Engineer: A phenylalanine juts from a helix at this site. The target is an Xcc1710-like domain-containing protein from Comamonadaceae: MKLQPDAIQGPSITGYGPGWIAVNGEQFHASLVVSSMGQRLDWNVRTFEDLQASHFDALAELGAELVLFGSGDRIRFPQPQWLQTLYARRIGLETMDTQAACRTYNFLAGEGRKVVAALLL

The starting minibinder, 69 residues long, is: MSEEEYLARLIRRSGNNIYKQFALLIRLQDKNPELAEELIEEMRRRFRGDPRMYRLFLRLERKFRRMFQ

What surrounds that ring?

Analyst: It is the target's Phe107, and the binder's Phe22, Ile26, Leu60, Lys63 and Met67 lie against it. Nearby, the target's Arg103 and Glu111 form salt bridges with the binder. Every structure and every gain, loss or tie here is a computational estimate, not a measurement.

Engineer: All mutations are in the binder, and each variant is compared with the template, the best design so far. Ile26 rests on the target's Phe107, and Phe64 grazes it. Is complex formation favoured by Ile26→Thr + Phe64→Arg?

Analyst: It is predicted to be strongly disfavoured, and no reliable pose emerges. Both mutations put polar groups near the ring, but their effects cannot be separated.

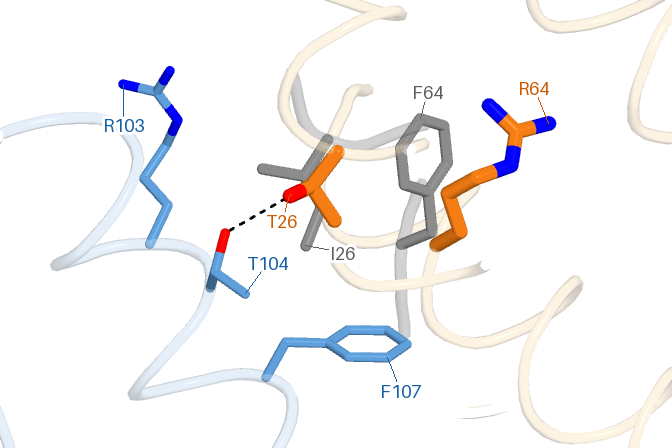
Ile26→Thr + Phe64→Arg near the target's Arg103, Thr104 and Phe107, with old side chains gray, new ones orange and target residues blue. Here and below, any dashes link polar atoms that lie close in one sampled model; a bond that most other predictions lack is treated as absent in the text.

Engineer: Met67 also lies on the target's Phe107. Does Met67→Glu improve or worsen binding?

Analyst: It improves predicted binding, so this becomes the template. Glu67 hardly reaches the ring, but the binder's Phe68 now meets it. Giving up the methionine may make room for aromatic packing.

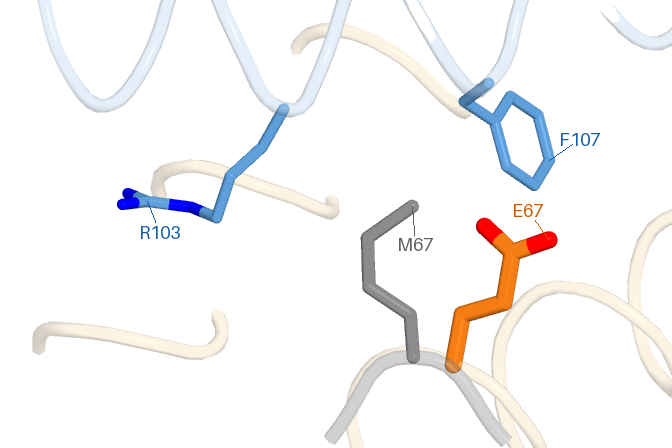
Met67→Glu with the target's Arg103 and Phe107.

Engineer: Leu60 sits against the target's Phe107 and Glu111. Would Leu60→Phe bind less well than the template?

Analyst: Yes, far less well in the prediction, with no dependable placement of the binder. The ring may be too bulky here.

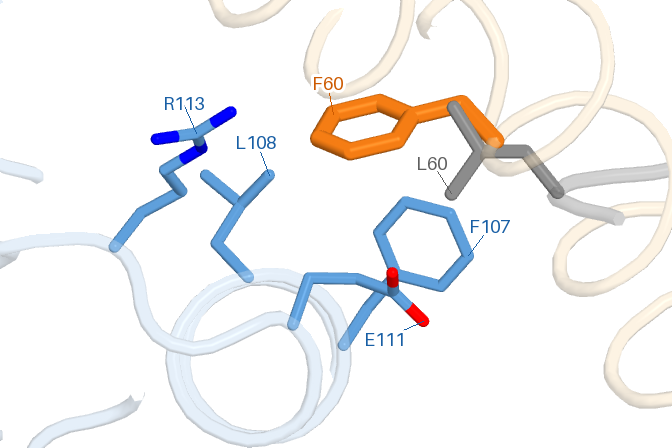
Leu60→Phe with the target's Phe107, Leu108, Glu111 and Arg113.

Engineer: In this template, Phe64 leans on the target's Phe107. Does Phe64→Ile make a better or worse binder?

Analyst: A much worse one, as modelled. Ile64 still touches the ring, but the binder's Phe68 loses it. Phe64's shape probably helps organise the aromatic cluster.

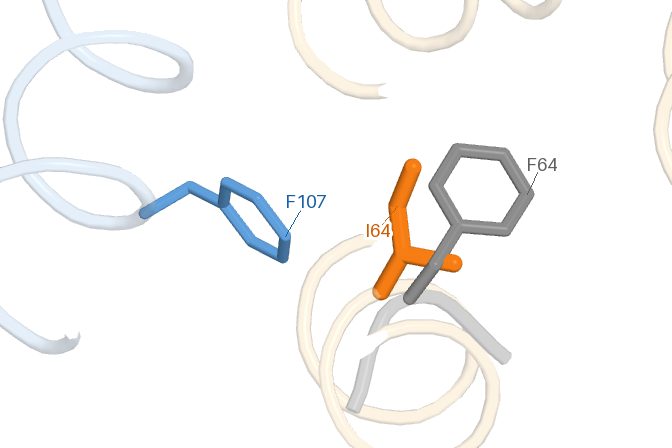
Phe64→Ile with the target's Phe107.

Engineer: True or false: Ile26→Arg, replacing a contact with the target's Phe107, changes binding very little.

Analyst: False; predicted binding deteriorates sharply, and the pose is uncertain. A long, charged side chain probably suits this hydrophobic spot poorly.

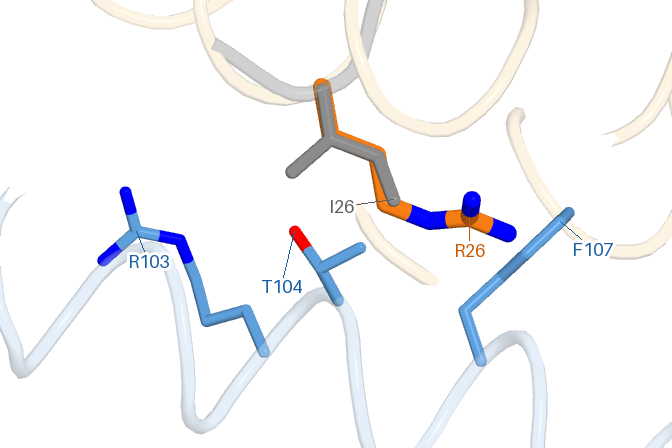
Ile26→Arg, laid onto the earlier design's pose, with the target's Arg103, Thr104 and Phe107.

Engineer: Back to Phe64 and its contact with the target's Phe107. Is Phe64→Gln neutral?

Analyst: No, it is predicted to be very detrimental, leaving no trustworthy pose. Neither an amide nor isoleucine substitutes, which suggests a need for the aromatic ring.

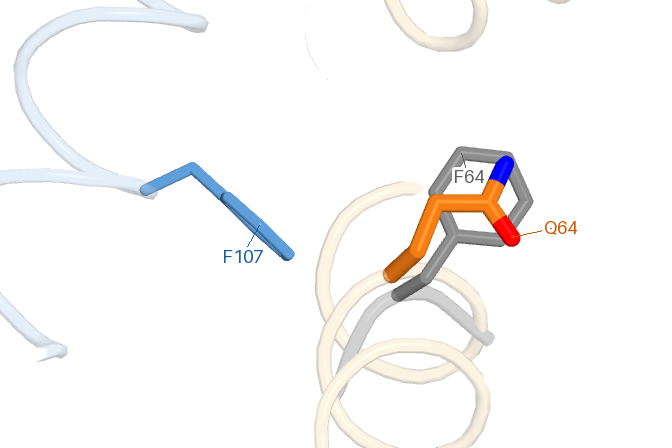
Phe64→Gln with the target's Phe107.

Engineer: Leu10 has no lasting target contact, and Leu24 brushes the target's Glu94. Does Leu10→Thr + Leu24→His favour the complex?

Analyst: Yes, in the prediction, and both join the template. His24 hydrogen-bonds to Glu94, while Thr10 stays off the target. The binder's Tyr6 gains the target's Ile75 and Phe77, though its Arg27 loses Thr95 and Met96, and its Asp30 loses a salt bridge to Arg103. Histidine plausibly suits a carboxylate better than leucine, but neither mutation can take sole credit.

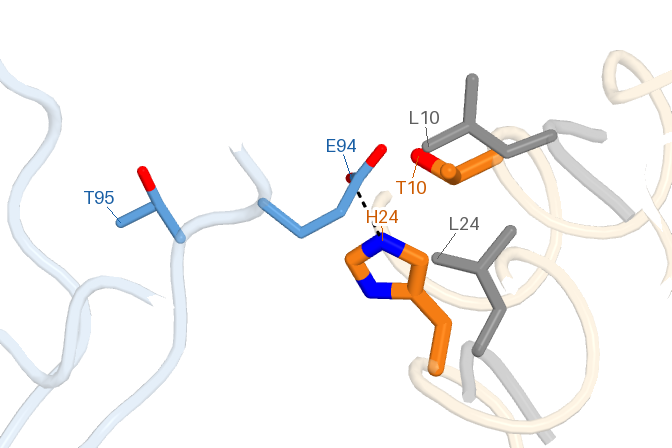
Leu10→Thr + Leu24→His with the target's Glu94 and Thr95.

Engineer: Phe22 touches the target's Phe107, and Glu67 now sits near the like-charged target Asp6. Does Phe22→Met + Glu67→Phe improve or worsen binding?

Analyst: It greatly worsens predicted binding. Met22 keeps the contact and Phe67 reaches the target's Arg103 and Phe107, but the binder's Phe64 and Phe68 both leave the ring. Phe67 may displace them, though Met22 could also contribute.

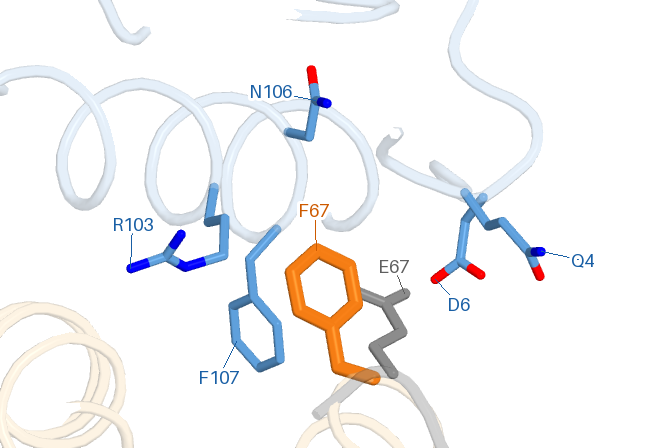
Glu67→Phe with the target's Asp6, Arg103 and Phe107.

Engineer: Would Leu60→Ile, at the contact with the target's Phe107 and Glu111, bind less well?

Analyst: Yes, it is expected to. Ile60 retains both partners, and the binder's Asp30 regains its salt bridge, so the contacts don't explain the loss.

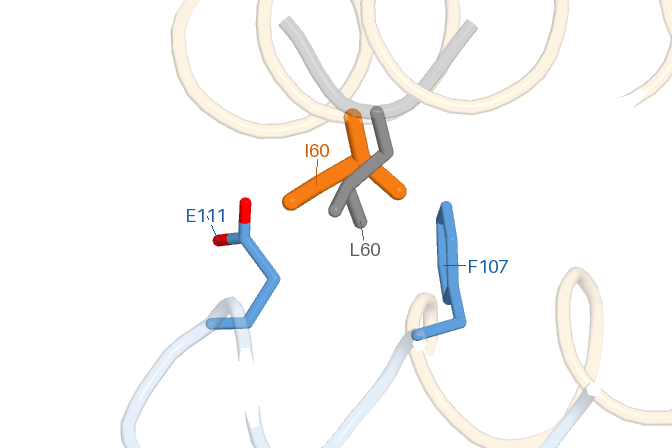
Leu60→Ile with the target's Phe107 and Glu111.

Engineer: Lys20 forms a salt bridge with the target's Glu94, and Glu67 is near the target's Asp6. Is the binder better or worse with Lys20→Ala + Glu67→Gln?

Analyst: Far worse, by prediction. Ala20 loses the target, Gln67 skims the target's Arg103 and Phe107, and the binder's Phe68 comes off the ring. Losing either the bridge or that packing could outweigh the relief of charge repulsion.

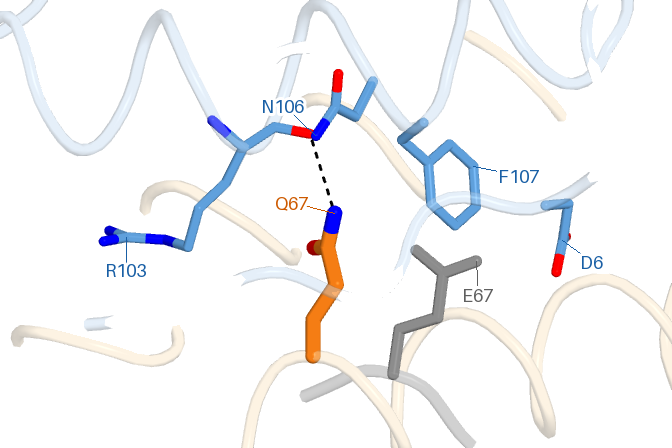
Glu67→Gln with the target's Asp6, Arg103 and Phe107.

Engineer: Tyr6 lies on the target's Ile75 and Phe77. True or false: Tyr6→Lys changes binding very little.

Analyst: True, as computed, and the template stays. Lys6 makes no stable contact, while the binder's Arg27 recovers the target's Met96 and its Asp30 recovers Arg103. The tyrosine's patch seems dispensable, or its loss is offset.

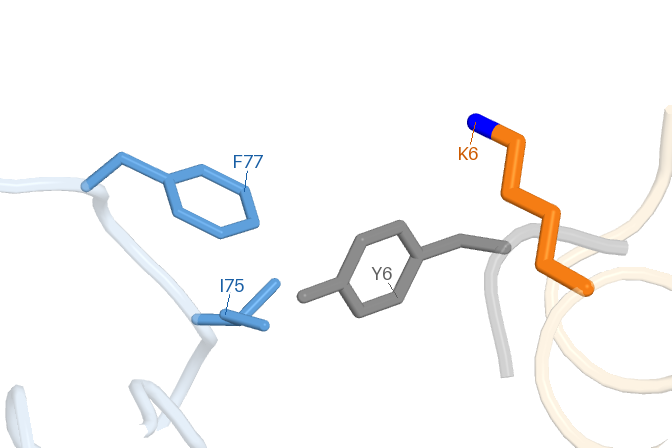
Tyr6→Lys with the target's Ile75 and Phe77.

Engineer: Tyr19 spans the target's Leu108, Glu111 and Arg113. Is Tyr19→Glu neutral?

Analyst: No, it is highly detrimental in the model. Glu19 keeps Leu108 and forms a salt bridge with Arg113, but loses Glu111. An ion pair apparently cannot replace the ring's broad coverage.

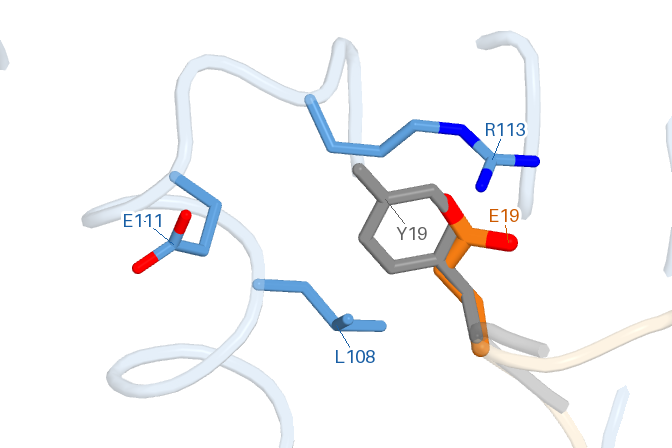
Tyr19→Glu with the target's Leu108, Glu111 and Arg113.

Engineer: Leu60 still touches the target's Phe107 and Glu111. Is the complex favoured by Leu60→Phe on the current template?

Analyst: Again, it is predicted to be strongly disfavoured. This time Phe60 has a pose and touches both residues, so the likely problem is how its bulk fits.

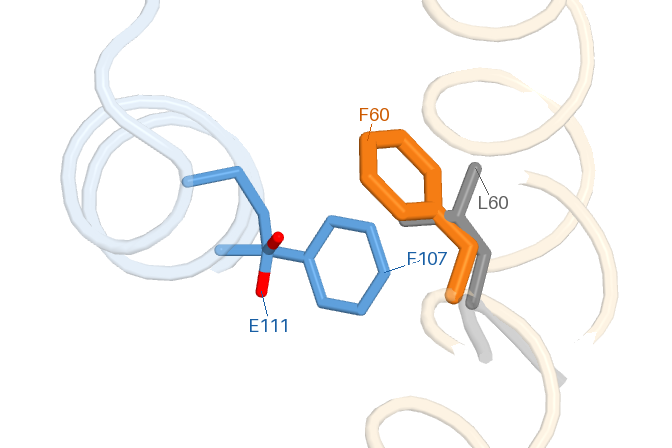
Leu60→Phe with the target's Phe107 and Glu111.

Engineer: Does Tyr6→Val + Leu60→Tyr improve or worsen binding? The old residues touch the target's Ile75 and Phe77, and its Phe107 and Glu111, respectively.

Analyst: It worsens predicted binding severely. Val6 loses its partners, while Tyr60 keeps both. Since position 6 tolerates lysine and position 60 rejects phenylalanine, Tyr60 is the likelier cause, though it isn't isolated.

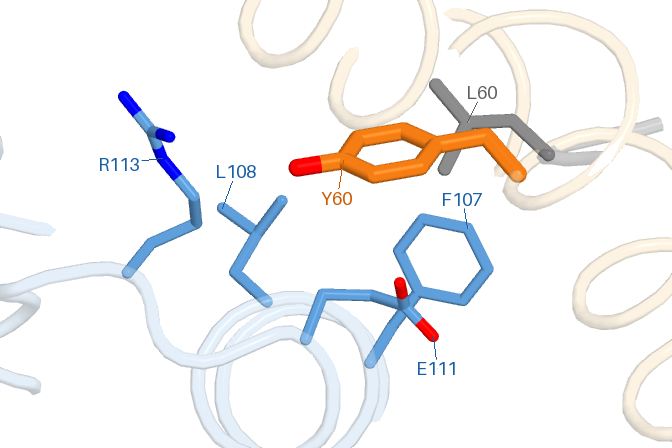
Leu60→Tyr with the target's Phe107, Leu108, Glu111 and Arg113.

Engineer: Would Leu60→Val, shortening that contact with the target's Phe107 and Glu111, bind less well?

Analyst: No, about as well in the prediction, so the template keeps leucine. Val60 touches only Phe107; the binder's Phe22 leaves that ring, while its Tyr19 hydrogen-bonds to Glu111. A smaller residue seems easier to accommodate than an aromatic, though why valine fares better than isoleucine is unclear.

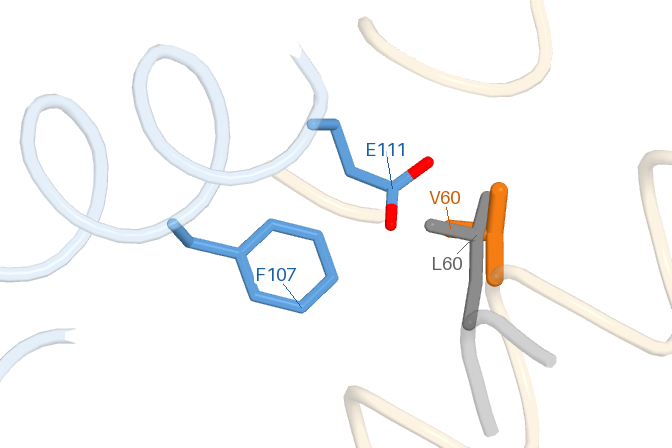
Leu60→Val with the target's Phe107 and Glu111.

Engineer: Tyr19 covers the target's Leu108, Glu111 and Arg113, and Phe68 covers its Arg103 and Phe107. Does Tyr19→Ile + Phe68→Ser give a better or worse binder?

Analyst: A much worse one, as modelled. Ile19 loses Glu111, and Ser68 has no persistent contact. Two broad aromatic surfaces disappear together, and either could matter.

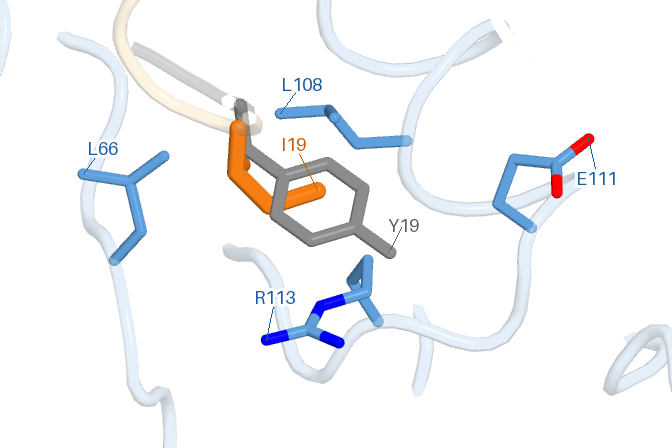
Tyr19→Ile with the target's Leu66, Leu108, Glu111 and Arg113.

Engineer: Asp30 only grazes the target's Arg103 in this template. True or false: Asp30→Asn changes binding very little.

Analyst: False; predicted binding deteriorates. Asn30 makes the same glancing contact, so the negative charge probably helps even without a firm salt bridge.

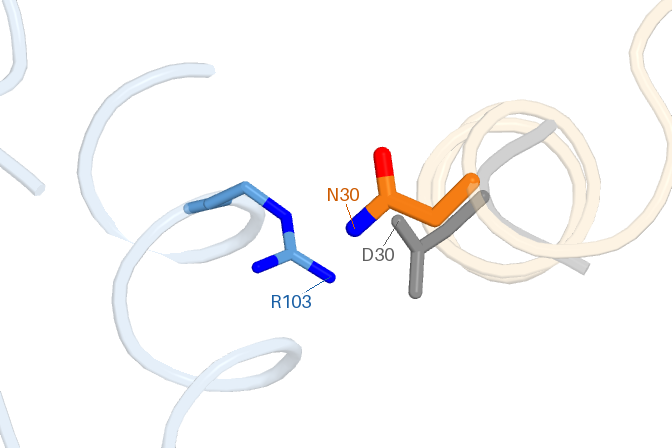
Asp30→Asn with the target's Arg103.

Engineer: Met1, at the binder's tip, has no regular target contact. Is Met1→Glu neutral?

Analyst: No, it is predicted to be beneficial and enters the template. Glu1 stays off the target too. Elsewhere, the binder's Arg66 gains a salt bridge to the target's Asp6, and its Arg27 stops packing against the target's Asp97. The contacts don't show how so distant a mutation helps.

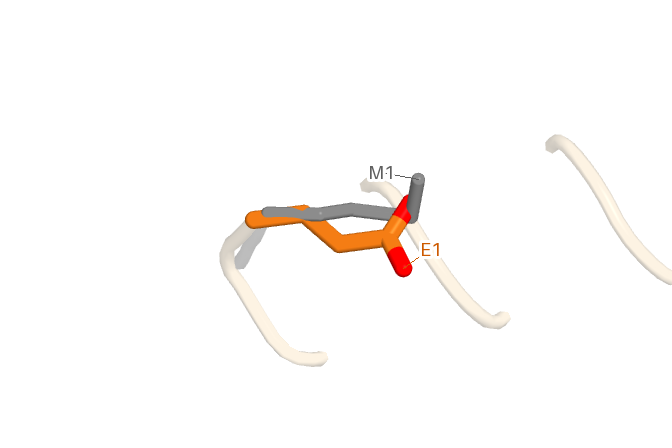
Met1→Glu, with no target residue close enough to draw.

Engineer: Ser14, in a loop, also lacks a stable target contact. Does Ser14→Tyr favour the complex?

Analyst: No, the prediction disfavours it. Tyr14 finds no partner, and the binder's Tyr6 leaves the target's Ile75 and Phe77. Since losing that patch is tolerated with Lys6, the cause may instead be a disturbed loop.

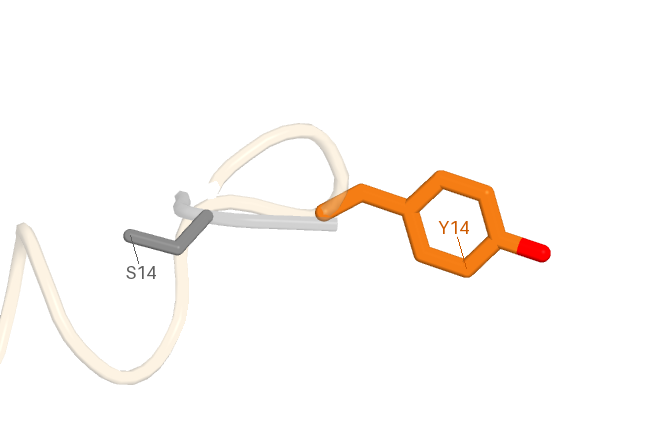
Ser14→Tyr, with the old binder laid onto the new pose and no target residue close enough to draw.

Engineer: Which design comes out best overall?

Analyst: The one carrying Met1→Glu + Leu10→Thr + Leu24→His + Met67→Glu. It is predicted to bind far better than the start, with a confidently modelled interface. Its sequence is: ESEEEYLARTIRRSGNNIYKQFAHLIRLQDKNPELAEELIEEMRRRFRGDPRMYRLFLRLERKFRREFQ

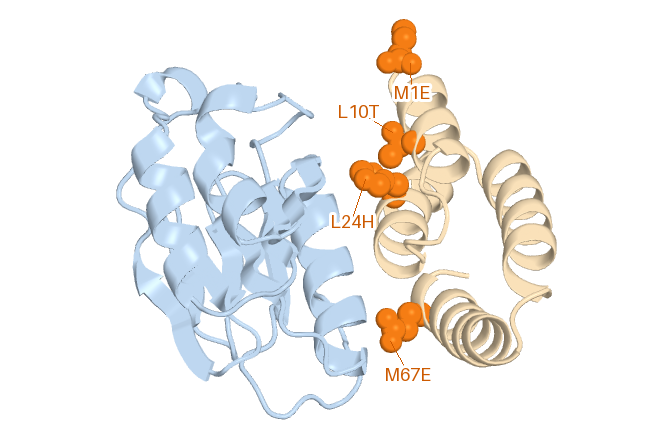
The final complex, with the target pale blue, the binder pale orange and side chains that differ from the start as orange spheres.

Engineer: What does this target want from a binder?

Analyst: The predictions favour a hydrophobic cradle for the target's Phe107, built from the binder's Phe22, Ile26, Leu60, Phe64 and Phe68. Position 64 prefers its aromatic ring, and position 60 takes leucine or valine. At 67 they favour glutamate, which seems to leave Phe68 room. Tyr19 supplies a broad surface against the target's Leu108 and Arg113.

Around that core, the favoured design pairs its Asp30 with the target's Arg103, Lys20 and His24 with Glu94, Arg27 with Asp97, Arg59 with Glu111, and Lys63 and Arg66 with Asp6, though most of these pairs are not tested individually.

The predictions argue against arginine at 26, glutamine or isoleucine at 64, aromatics or isoleucine at 60, glutamate at 19, tyrosine at 14 and neutralising Asp30. Above all, they disfavour gaining a salt bridge at the expense of the packing around the target's Phe107 and Leu108.